# Shaping a Minibinder for a YCII-Related Protein

The target is a YCII-related domain-containing protein from Actinomycetota, and the sequence used here may represent a single domain of it. Its binding site combines a helical surface, a patch of aromatic side chains and a neighboring loop rich in proline, glycine and alanine.

Target sequence: MPTYLVTYHGNGAPPATPEAQQQAMEAFGAWVASVGDAMVDPGAPLAASKSVSSSGSSDGPTSGRIAGYTLLRAADLDAAVQLVNNHPFISRGGTLQVSEAISIGA

Starting minibinder, 68 residues: MKKLIKFLYKLFDLILRKKEQGGSMREVYDEAIKLIKENGDNFTEKEKKYIIAMMSFYMMMLFSDADN

Backbone model:
Amino acid sequence: MPTYLVTYHGNGAPPATPEAQQQAMEAFGAWVASVGDAMVDPGAPLAASKSVSSSGSSDGPTSGRIAGYTLLRAADLDAAVQLVNNHPFISRGGTLQVSEAISIGA
Amino acid sequence: MKKLIKFLYKLFDLILRKKEQGGSMREVYDEAIKLIKENGDNFTEKEKKYIIAMMSFYMMMLFSDADN
């Protein structure tokens, strides 16, 4: 079963109240529970980055910042997308990109 | 489950407090991981994966480009 790299893009709005924080926690928890064992690696938030090219390095990304990543296992790309369609990061204004990590010798 | 949820609230409270005190993402992440490790014997490997995922998403929500 292939592995998919999920990258989180954008900054969703931080919760303004304790009630909004609780709602966000509950929504993230529900999503994690729904994907269960399909989540191979919960990943991590990503901090500062640099861009490196033939002209040297510069602070920040070449395009929008990647806020974090997760590794999922799914039968195909469409199945991976279905796993993240309701991810709470989306309703908070973010975007998820889902990419197959092609396995060598798996 | 009641123990897991109580721990998550404790963890999120720590994360929020450290960020409000001016902690960088690295500093806050290190404090959060330390708390998780100190409680590691209380949770299964599946529960630890859940906790790490929740921490990661919460930190992504709290730390924006404006915090750089």

The starting binder engages the site mainly through its third helix. Binder Phe57 and Met60 face the aromatic patch, while binder Lys49, Ile52 and Ser56 lie along the target loop from Met39 to Ala47. The binder's first helix meets the target's helical surface, and its second meets the loop. Both chains have a methionine at position 25.

All structures here are predictions, and every change in binding is a model's assessment of them, with nothing measured. Each step applies one or more mutations to the running best, initially the starting design, and is judged against it.

## The aromatic patch and the loop beside it

Step 1 gives the binder isoleucine in place of Met25, arginine in place of Lys46, glutamine in place of Tyr58 and arginine in place of Met60. The variant ranks worse. The model cannot place it reliably on the target, so its new contacts are unknown. Binder Met60 normally rests against target Tyr8, Pro45, Ala67 and Gly68, a largely nonpolar setting where a charge could be costly, but the other mutations may also contribute.

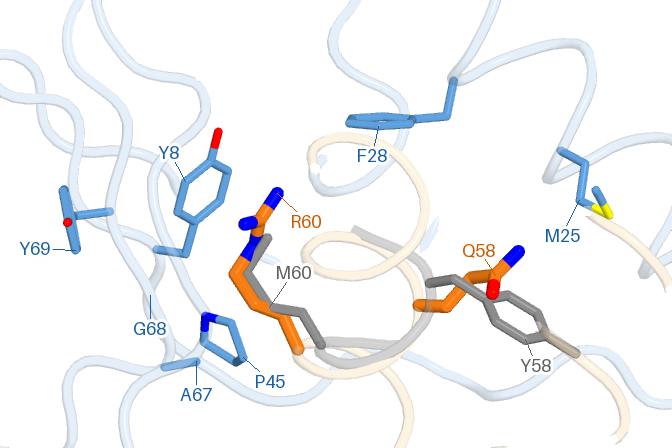
Arginine in place of binder Met60 and glutamine in place of Tyr58 near target Tyr8, Met25 and Phe28, with old side chains gray, new ones orange and target residues blue. The close-ups each come from a single predicted structure, whose polar contacts are dashed; the description keeps to bonds found in a majority of the models.

Step 2 combines glycine in place of Tyr29, methionine in place of Ser56 and tryptophan in place of both Met60 and Met61. Predicted binding is weaker. Glycine gives up the contact with target Pro45, and binder Trp60 leaves the methionine's partners for target Phe28 and Phe89. The salt bridge from binder Asp65 to target Arg65 also disappears. Positions 56 and 61 touch more of the target than before, yet the combination loses overall.

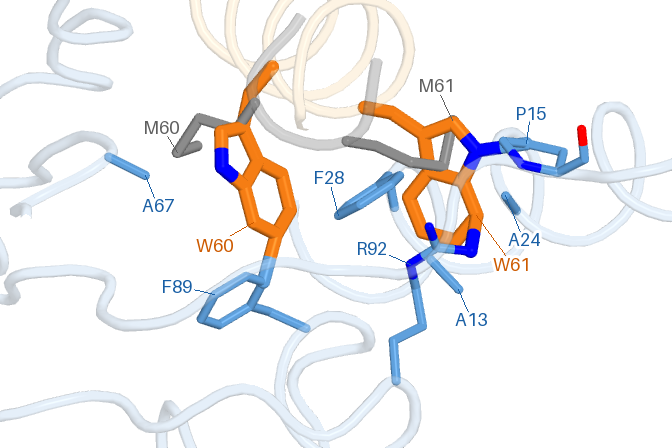
Tryptophans in place of binder Met60 and Met61, near target Pro15, Phe28, Phe89 and Arg92.

In step 3, leucine in place of binder Ile52 leaves the ranking essentially unchanged. Isoleucine rests on target Pro42, whereas leucine only grazes it, suggesting that this contact contributes little. Ile52 stays.

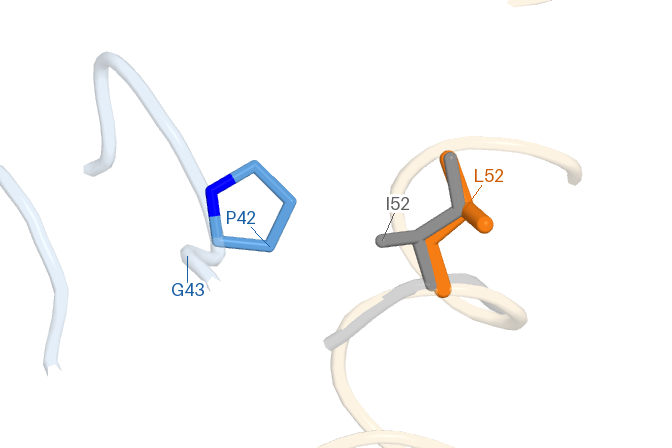
Leucine in place of binder Ile52, beside target Pro42 and Gly43.

Step 4 tries tyrosine in place of Ile52 and scores about level with the running best, which stands. The ring finds no lasting partner, and binder Lys49 loses its contact with target Pro42 and its hydrogen bond to the target Met39 backbone. New hydrogen bonds from the binder's first helix to target Gln21 and Gln22 may compensate.

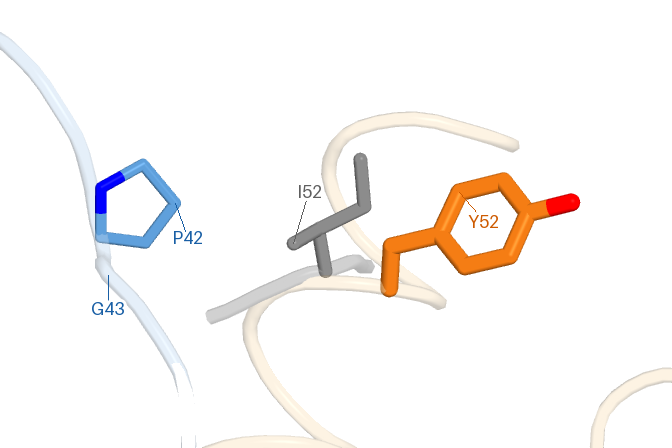
Tyrosine in place of binder Ile52, beside target Pro42 and Gly43.

Asparagine in place of binder Met60, in step 5, is predicted to diminish binding. Of the methionine's target partners, only Ala67 remains, and the salt bridge to target Arg65 is lost as well. A short, polar amide probably cannot fill the space that the longer, nonpolar methionine occupies.

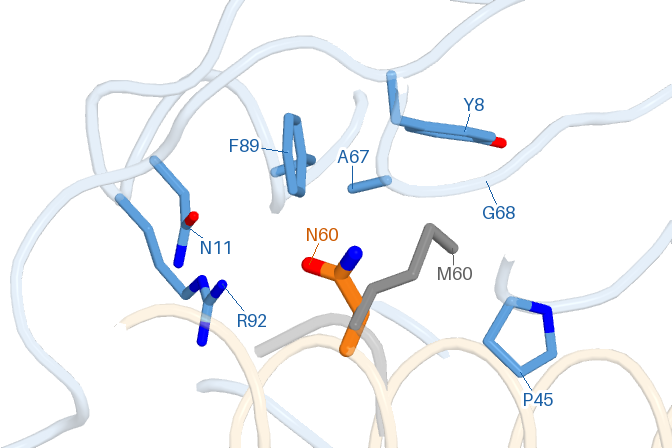
Asparagine in place of binder Met60, with target Tyr8, Pro45, Ala67 and Gly68.

Step 6 introduces glutamine in place of binder Phe12, glutamate in place of Met25, isoleucine in place of Phe57 and aspartate in place of Asn68. The design underperforms in silico. No dependable bound arrangement emerges, leaving only the old contacts as clues. Binder Phe57 ordinarily nestles among target Tyr8, Phe28, Trp31, Val32 and His87, so removing its ring is a plausible cause, though this step does not isolate it.

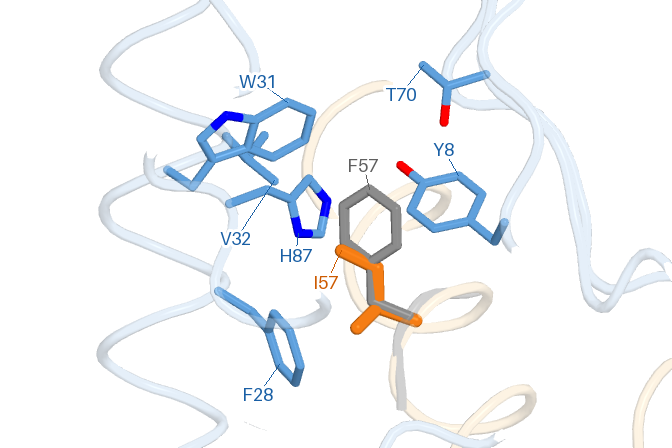
Isoleucine in place of binder Phe57, with target Tyr8, Phe28, Trp31 and His87.

## Along the target loop

Step 7 puts valine in place of binder Ser56, a mutation predicted to boost binding. Serine touches only target Ala44, while valine also reaches Gly43 and Pro45. Its compact, nonpolar branches probably suit this stretch of small residues better than a hydroxyl does. Binder Ala53 also gains contact with target Pro42. The Val56 design becomes the running best.

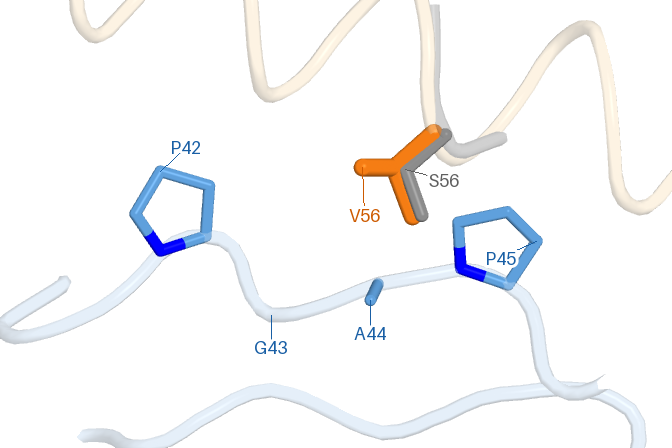
Valine in place of binder Ser56, along target Pro42, Gly43, Ala44 and Pro45.

With isoleucine in place of binder Lys49, step 8 ranks about the same. Lysine lies against target Met39, Val40 and Pro42 and forms a hydrogen bond to the Met39 backbone. Isoleucine keeps only Pro42, so that hydrogen bond appears dispensable. The mutation is not carried forward.

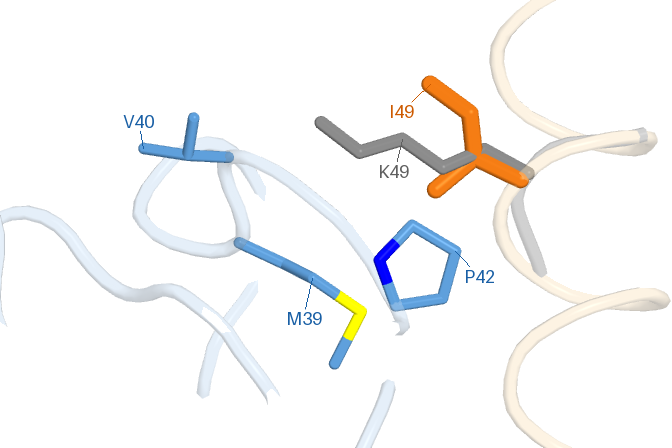
Isoleucine in place of binder Lys49, near target Met39, Val40 and Pro42.

Step 9, tyrosine in place of Lys49, scores below the running best. Tyrosine preserves the backbone hydrogen bond and the contact with target Pro42. However, binder Tyr29, Ile52 and Ala53 part from target Pro45, Pro42 and Val32, respectively. Fitting the ring may disturb neighboring packing by more than new first-helix contacts can repay.

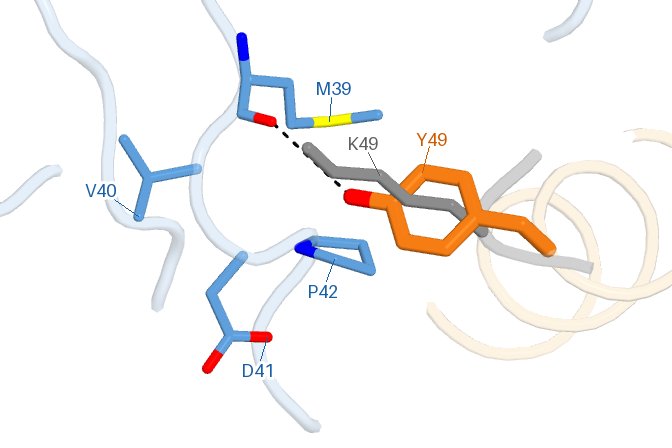
Tyrosine in place of binder Lys49, alongside target Met39 through Pro42.

In step 10, methionine in place of binder Asn68 makes no appreciable difference to predicted binding. The terminal asparagine merely brushes the target, whereas methionine settles against target Ala47 and Arg65. Added contact at a potentially mobile chain end may be worth little, and Asn68 is retained.

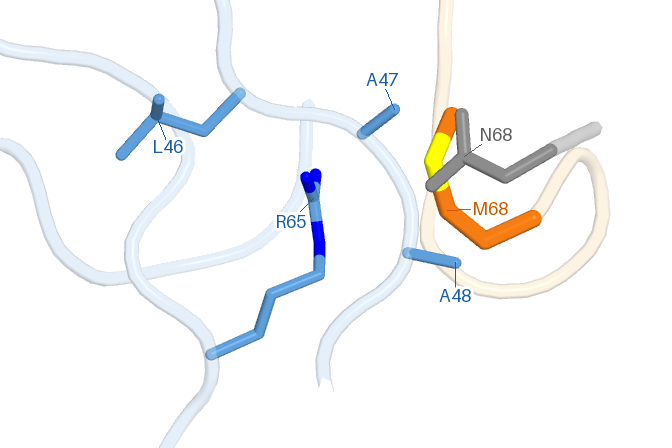
Methionine in place of binder Asn68, near target Leu46, Ala47, Ala48 and Arg65.

## The center of the interface and its flanks

Step 11 brings together arginine in place of Phe57, leucine in place of Met61, methionine in place of Leu62 and aspartate in place of Asn68. Predicted binding is far weaker. Binder Arg57 still touches target Phe28 and Trp31 and forms hydrogen bonds to target Thr70 and the Pro42 backbone, but it loses Tyr8, Val32 and His87. Binder Leu61 trades target Pro15 for Phe28. Burying a charge among aromatic rings is a likely penalty, although its share cannot be separated from the other changes.

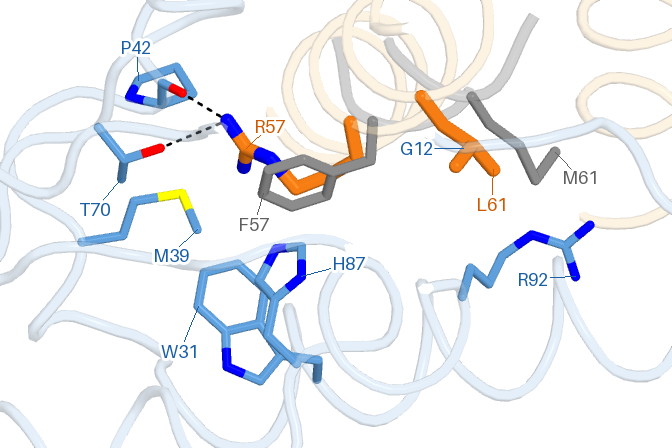
Arginine in place of binder Phe57 and leucine in place of Met61, with target Trp31, Pro42, Thr70 and Arg92.

Step 12 uses tyrosine in place of the binder's Met25 and ranks far worse. Both side chains contact target Pro45, Leu46 and Ala47, so the local contacts do not explain the drop. Elsewhere, binder Lys49, Ala53 and Val56 lose target Val40, Pro42 and Gly43, respectively, hinting that the rigid ring alters how the third helix meets the loop.

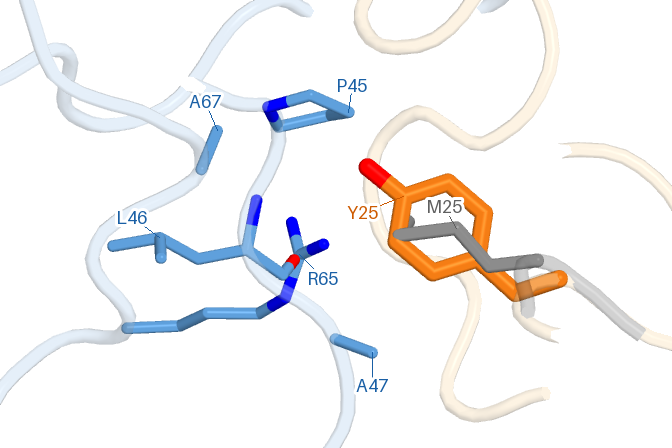
Tyrosine in place of binder Met25, beside target Pro45, Leu46 and Ala47.

Tyrosine in place of binder Met60, in step 13, is predicted to diminish binding sharply. The ring keeps target Tyr8 and Phe89 but loses Pro45, Ala67 and Gly68. Taken with the asparagine result, this suggests a recess that needs both length and flexibility: methionine can bend to follow a surface that a flat ring cannot.

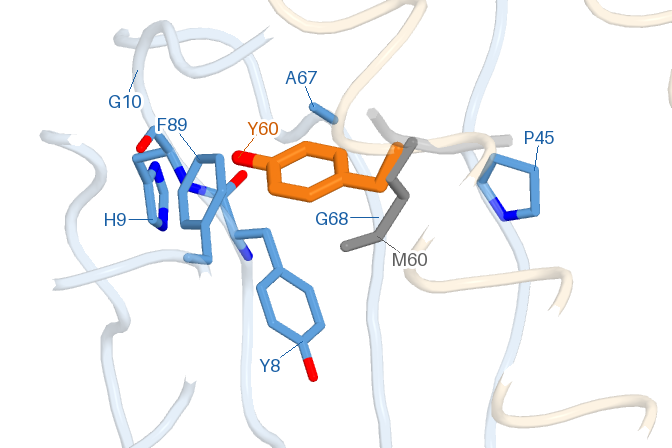
Tyrosine in place of binder Met60, with target Tyr8, Pro45, Ala67, Gly68 and Phe89.

Step 14 sets leucine in place of binder Met54 and underperforms in silico. Leucine keeps target Phe28 and Gly29 but exchanges target Met25 for Val32. Both side chains are hydrophobic, so the difference probably lies in shape, with the unbranched methionine fitting better along the target helix.

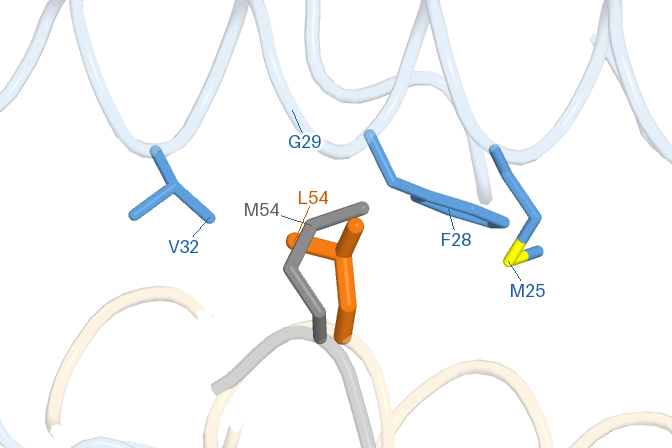
Leucine in place of binder Met54, near target Met25, Phe28, Gly29 and Val32.

Step 15 carries isoleucine in place of Tyr9, tyrosine in place of Val56, tryptophan in place of Met60 and glutamate in place of Asp65. It scores far below the running best. The binder shifts on the target, with position 9 losing target Met25 and position 65 losing its salt bridge to target Arg65. Binder Trp60 no longer reaches target Tyr8, Ala67 or Gly68. Large rings on adjacent helical turns may force the shift, but no single mutation can be blamed.

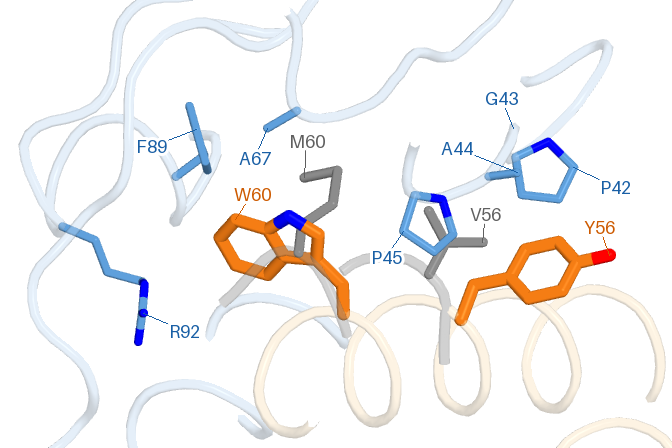
Tyrosine in place of binder Val56 and tryptophan in place of Met60, near target Pro42 through Pro45 and Phe89.

## The rim of the interface

Step 16 tests methionine in place of Tyr9, aspartate in place of Lys49, isoleucine in place of Val56 and valine in place of Met59. Together they rank worse. Binder positions 9 and 59 keep their partners, while Ile56 touches target Pro42 instead of Pro45. Binder Asp49 makes no stable contact, and nearby Ala53 loses target Val32 and Met39. This part of the third helix seems to loosen, though the responsible mutation is uncertain.

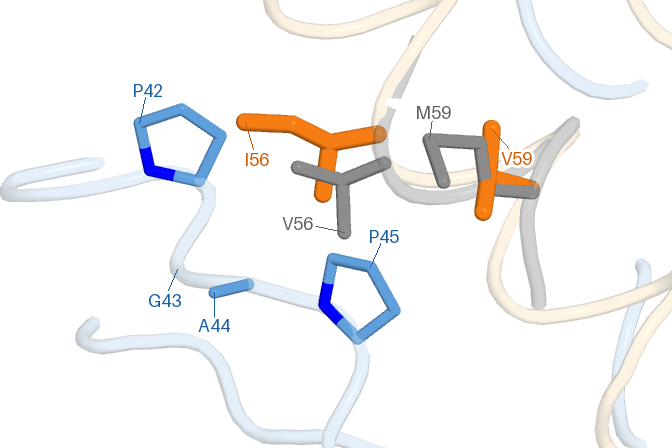
Isoleucine in place of binder Val56 and valine in place of Met59, along target Pro42 through Pro45.

Step 17 gives the binder leucine in place of Phe12, lysine in place of Met25, histidine in place of Tyr29 and phenylalanine in place of Tyr58. The variant outperforms the running best in silico. Binder Lys25 replaces nonpolar packing with a hydrogen bond to the target Leu46 backbone, while His29 maintains contact with target Pro45. Binder Phe58, lacking the hydroxyl that bonded to target Gln21, now rests on target Met25, which binder Leu12 only skims.

Nearby, binder Tyr9 gains a hydrogen bond to target Gln22, and binder Leu16 meets target Gln21. These gains may outweigh some lost third-helix contacts with the loop, but the credit belongs to the set. All four mutations join Val56 in the running best.

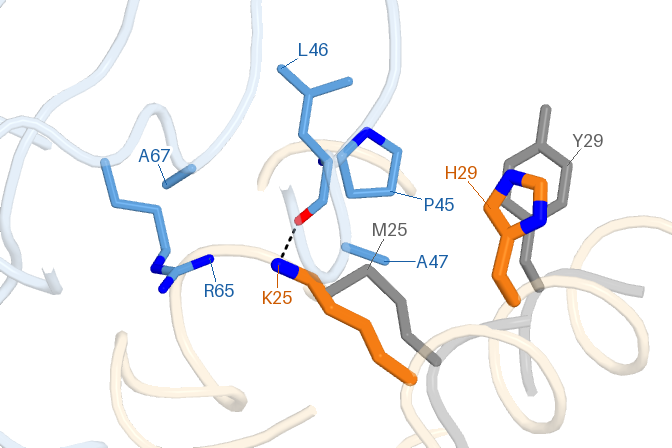
Lysine in place of binder Met25 and histidine in place of Tyr29, near target Pro45, Leu46 and Ala47.

In step 18, glutamate in place of binder Lys49 makes predicted binding much weaker. Glutamate loses both the hydrogen bond to target Met39 and the contact with Pro42, and binder Ala53 and Met60 lose target Met39 and Phe89, respectively. Since isoleucine is tolerated without that hydrogen bond in step 8, negative charge is the likelier problem. A carboxylate may be repelled by the loop's backbone carbonyls and nearby target Asp41. Lys49 stays.

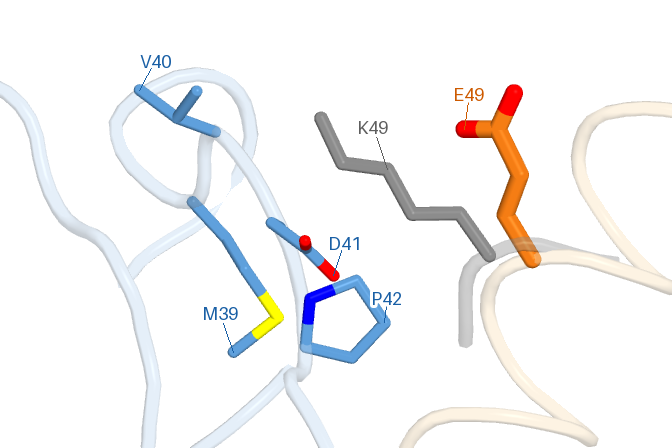
Glutamate in place of binder Lys49, with target Met39, Val40, Asp41 and Pro42.

## The interface as a whole

The overall best is the design from step 17, which ranks far better than the start. It carries leucine in place of Phe12, lysine in place of Met25, histidine in place of Tyr29, valine in place of Ser56 and phenylalanine in place of Tyr58, and its interface is predicted with confidence.

Final sequence: MKKLIKFLYKLLDLILRKKEQGGSKREVHDEAIKLIKENGDNFTEKEKKYIIAMMVFFMMMLFSDADN

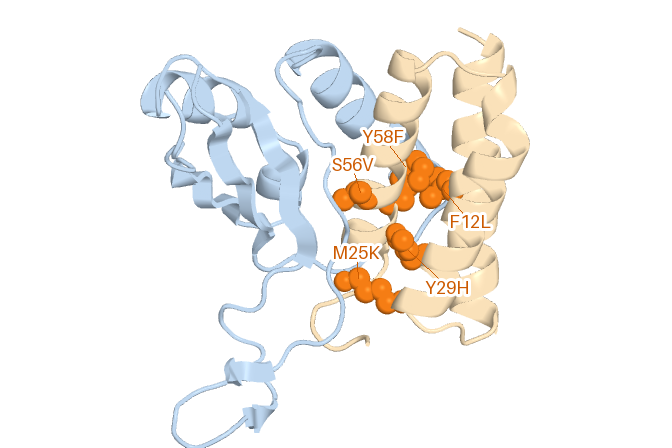
The final complex, with the target pale blue, the binder pale orange and the side chains that differ from the start as orange spheres.

The predictions favor a binder whose third helix presents a closely fitted nonpolar face. Flexible methionines suit position 60, against target Tyr8, Ala67, Gly68 and Phe89, and position 54, along the target helix. A compact valine at 56 suits the loop at target Ala44 and Pro45, and is the only improvement traced to a single mutation. Binder Phe57 occupies the aromatic patch with Met61 beside it, although the case for these residues rests on their contacts and on combined mutations.

Around that core, the predictions favor binder Leu12, Lys25, His29 and Phe58 as a group, with polar side chains facing the target loop and nonpolar ones near target Met25. Binder position 49 accepts lysine or isoleucine, while positions 52 and 68 are indifferent to the replacements tried singly. The choices to avoid are an acidic residue or tyrosine at 49, tyrosine at 25, leucine at 54, and a short polar side chain or bulky ring at 60. Charges within the nonpolar core also appear unfavorable, even where they bring new hydrogen bonds.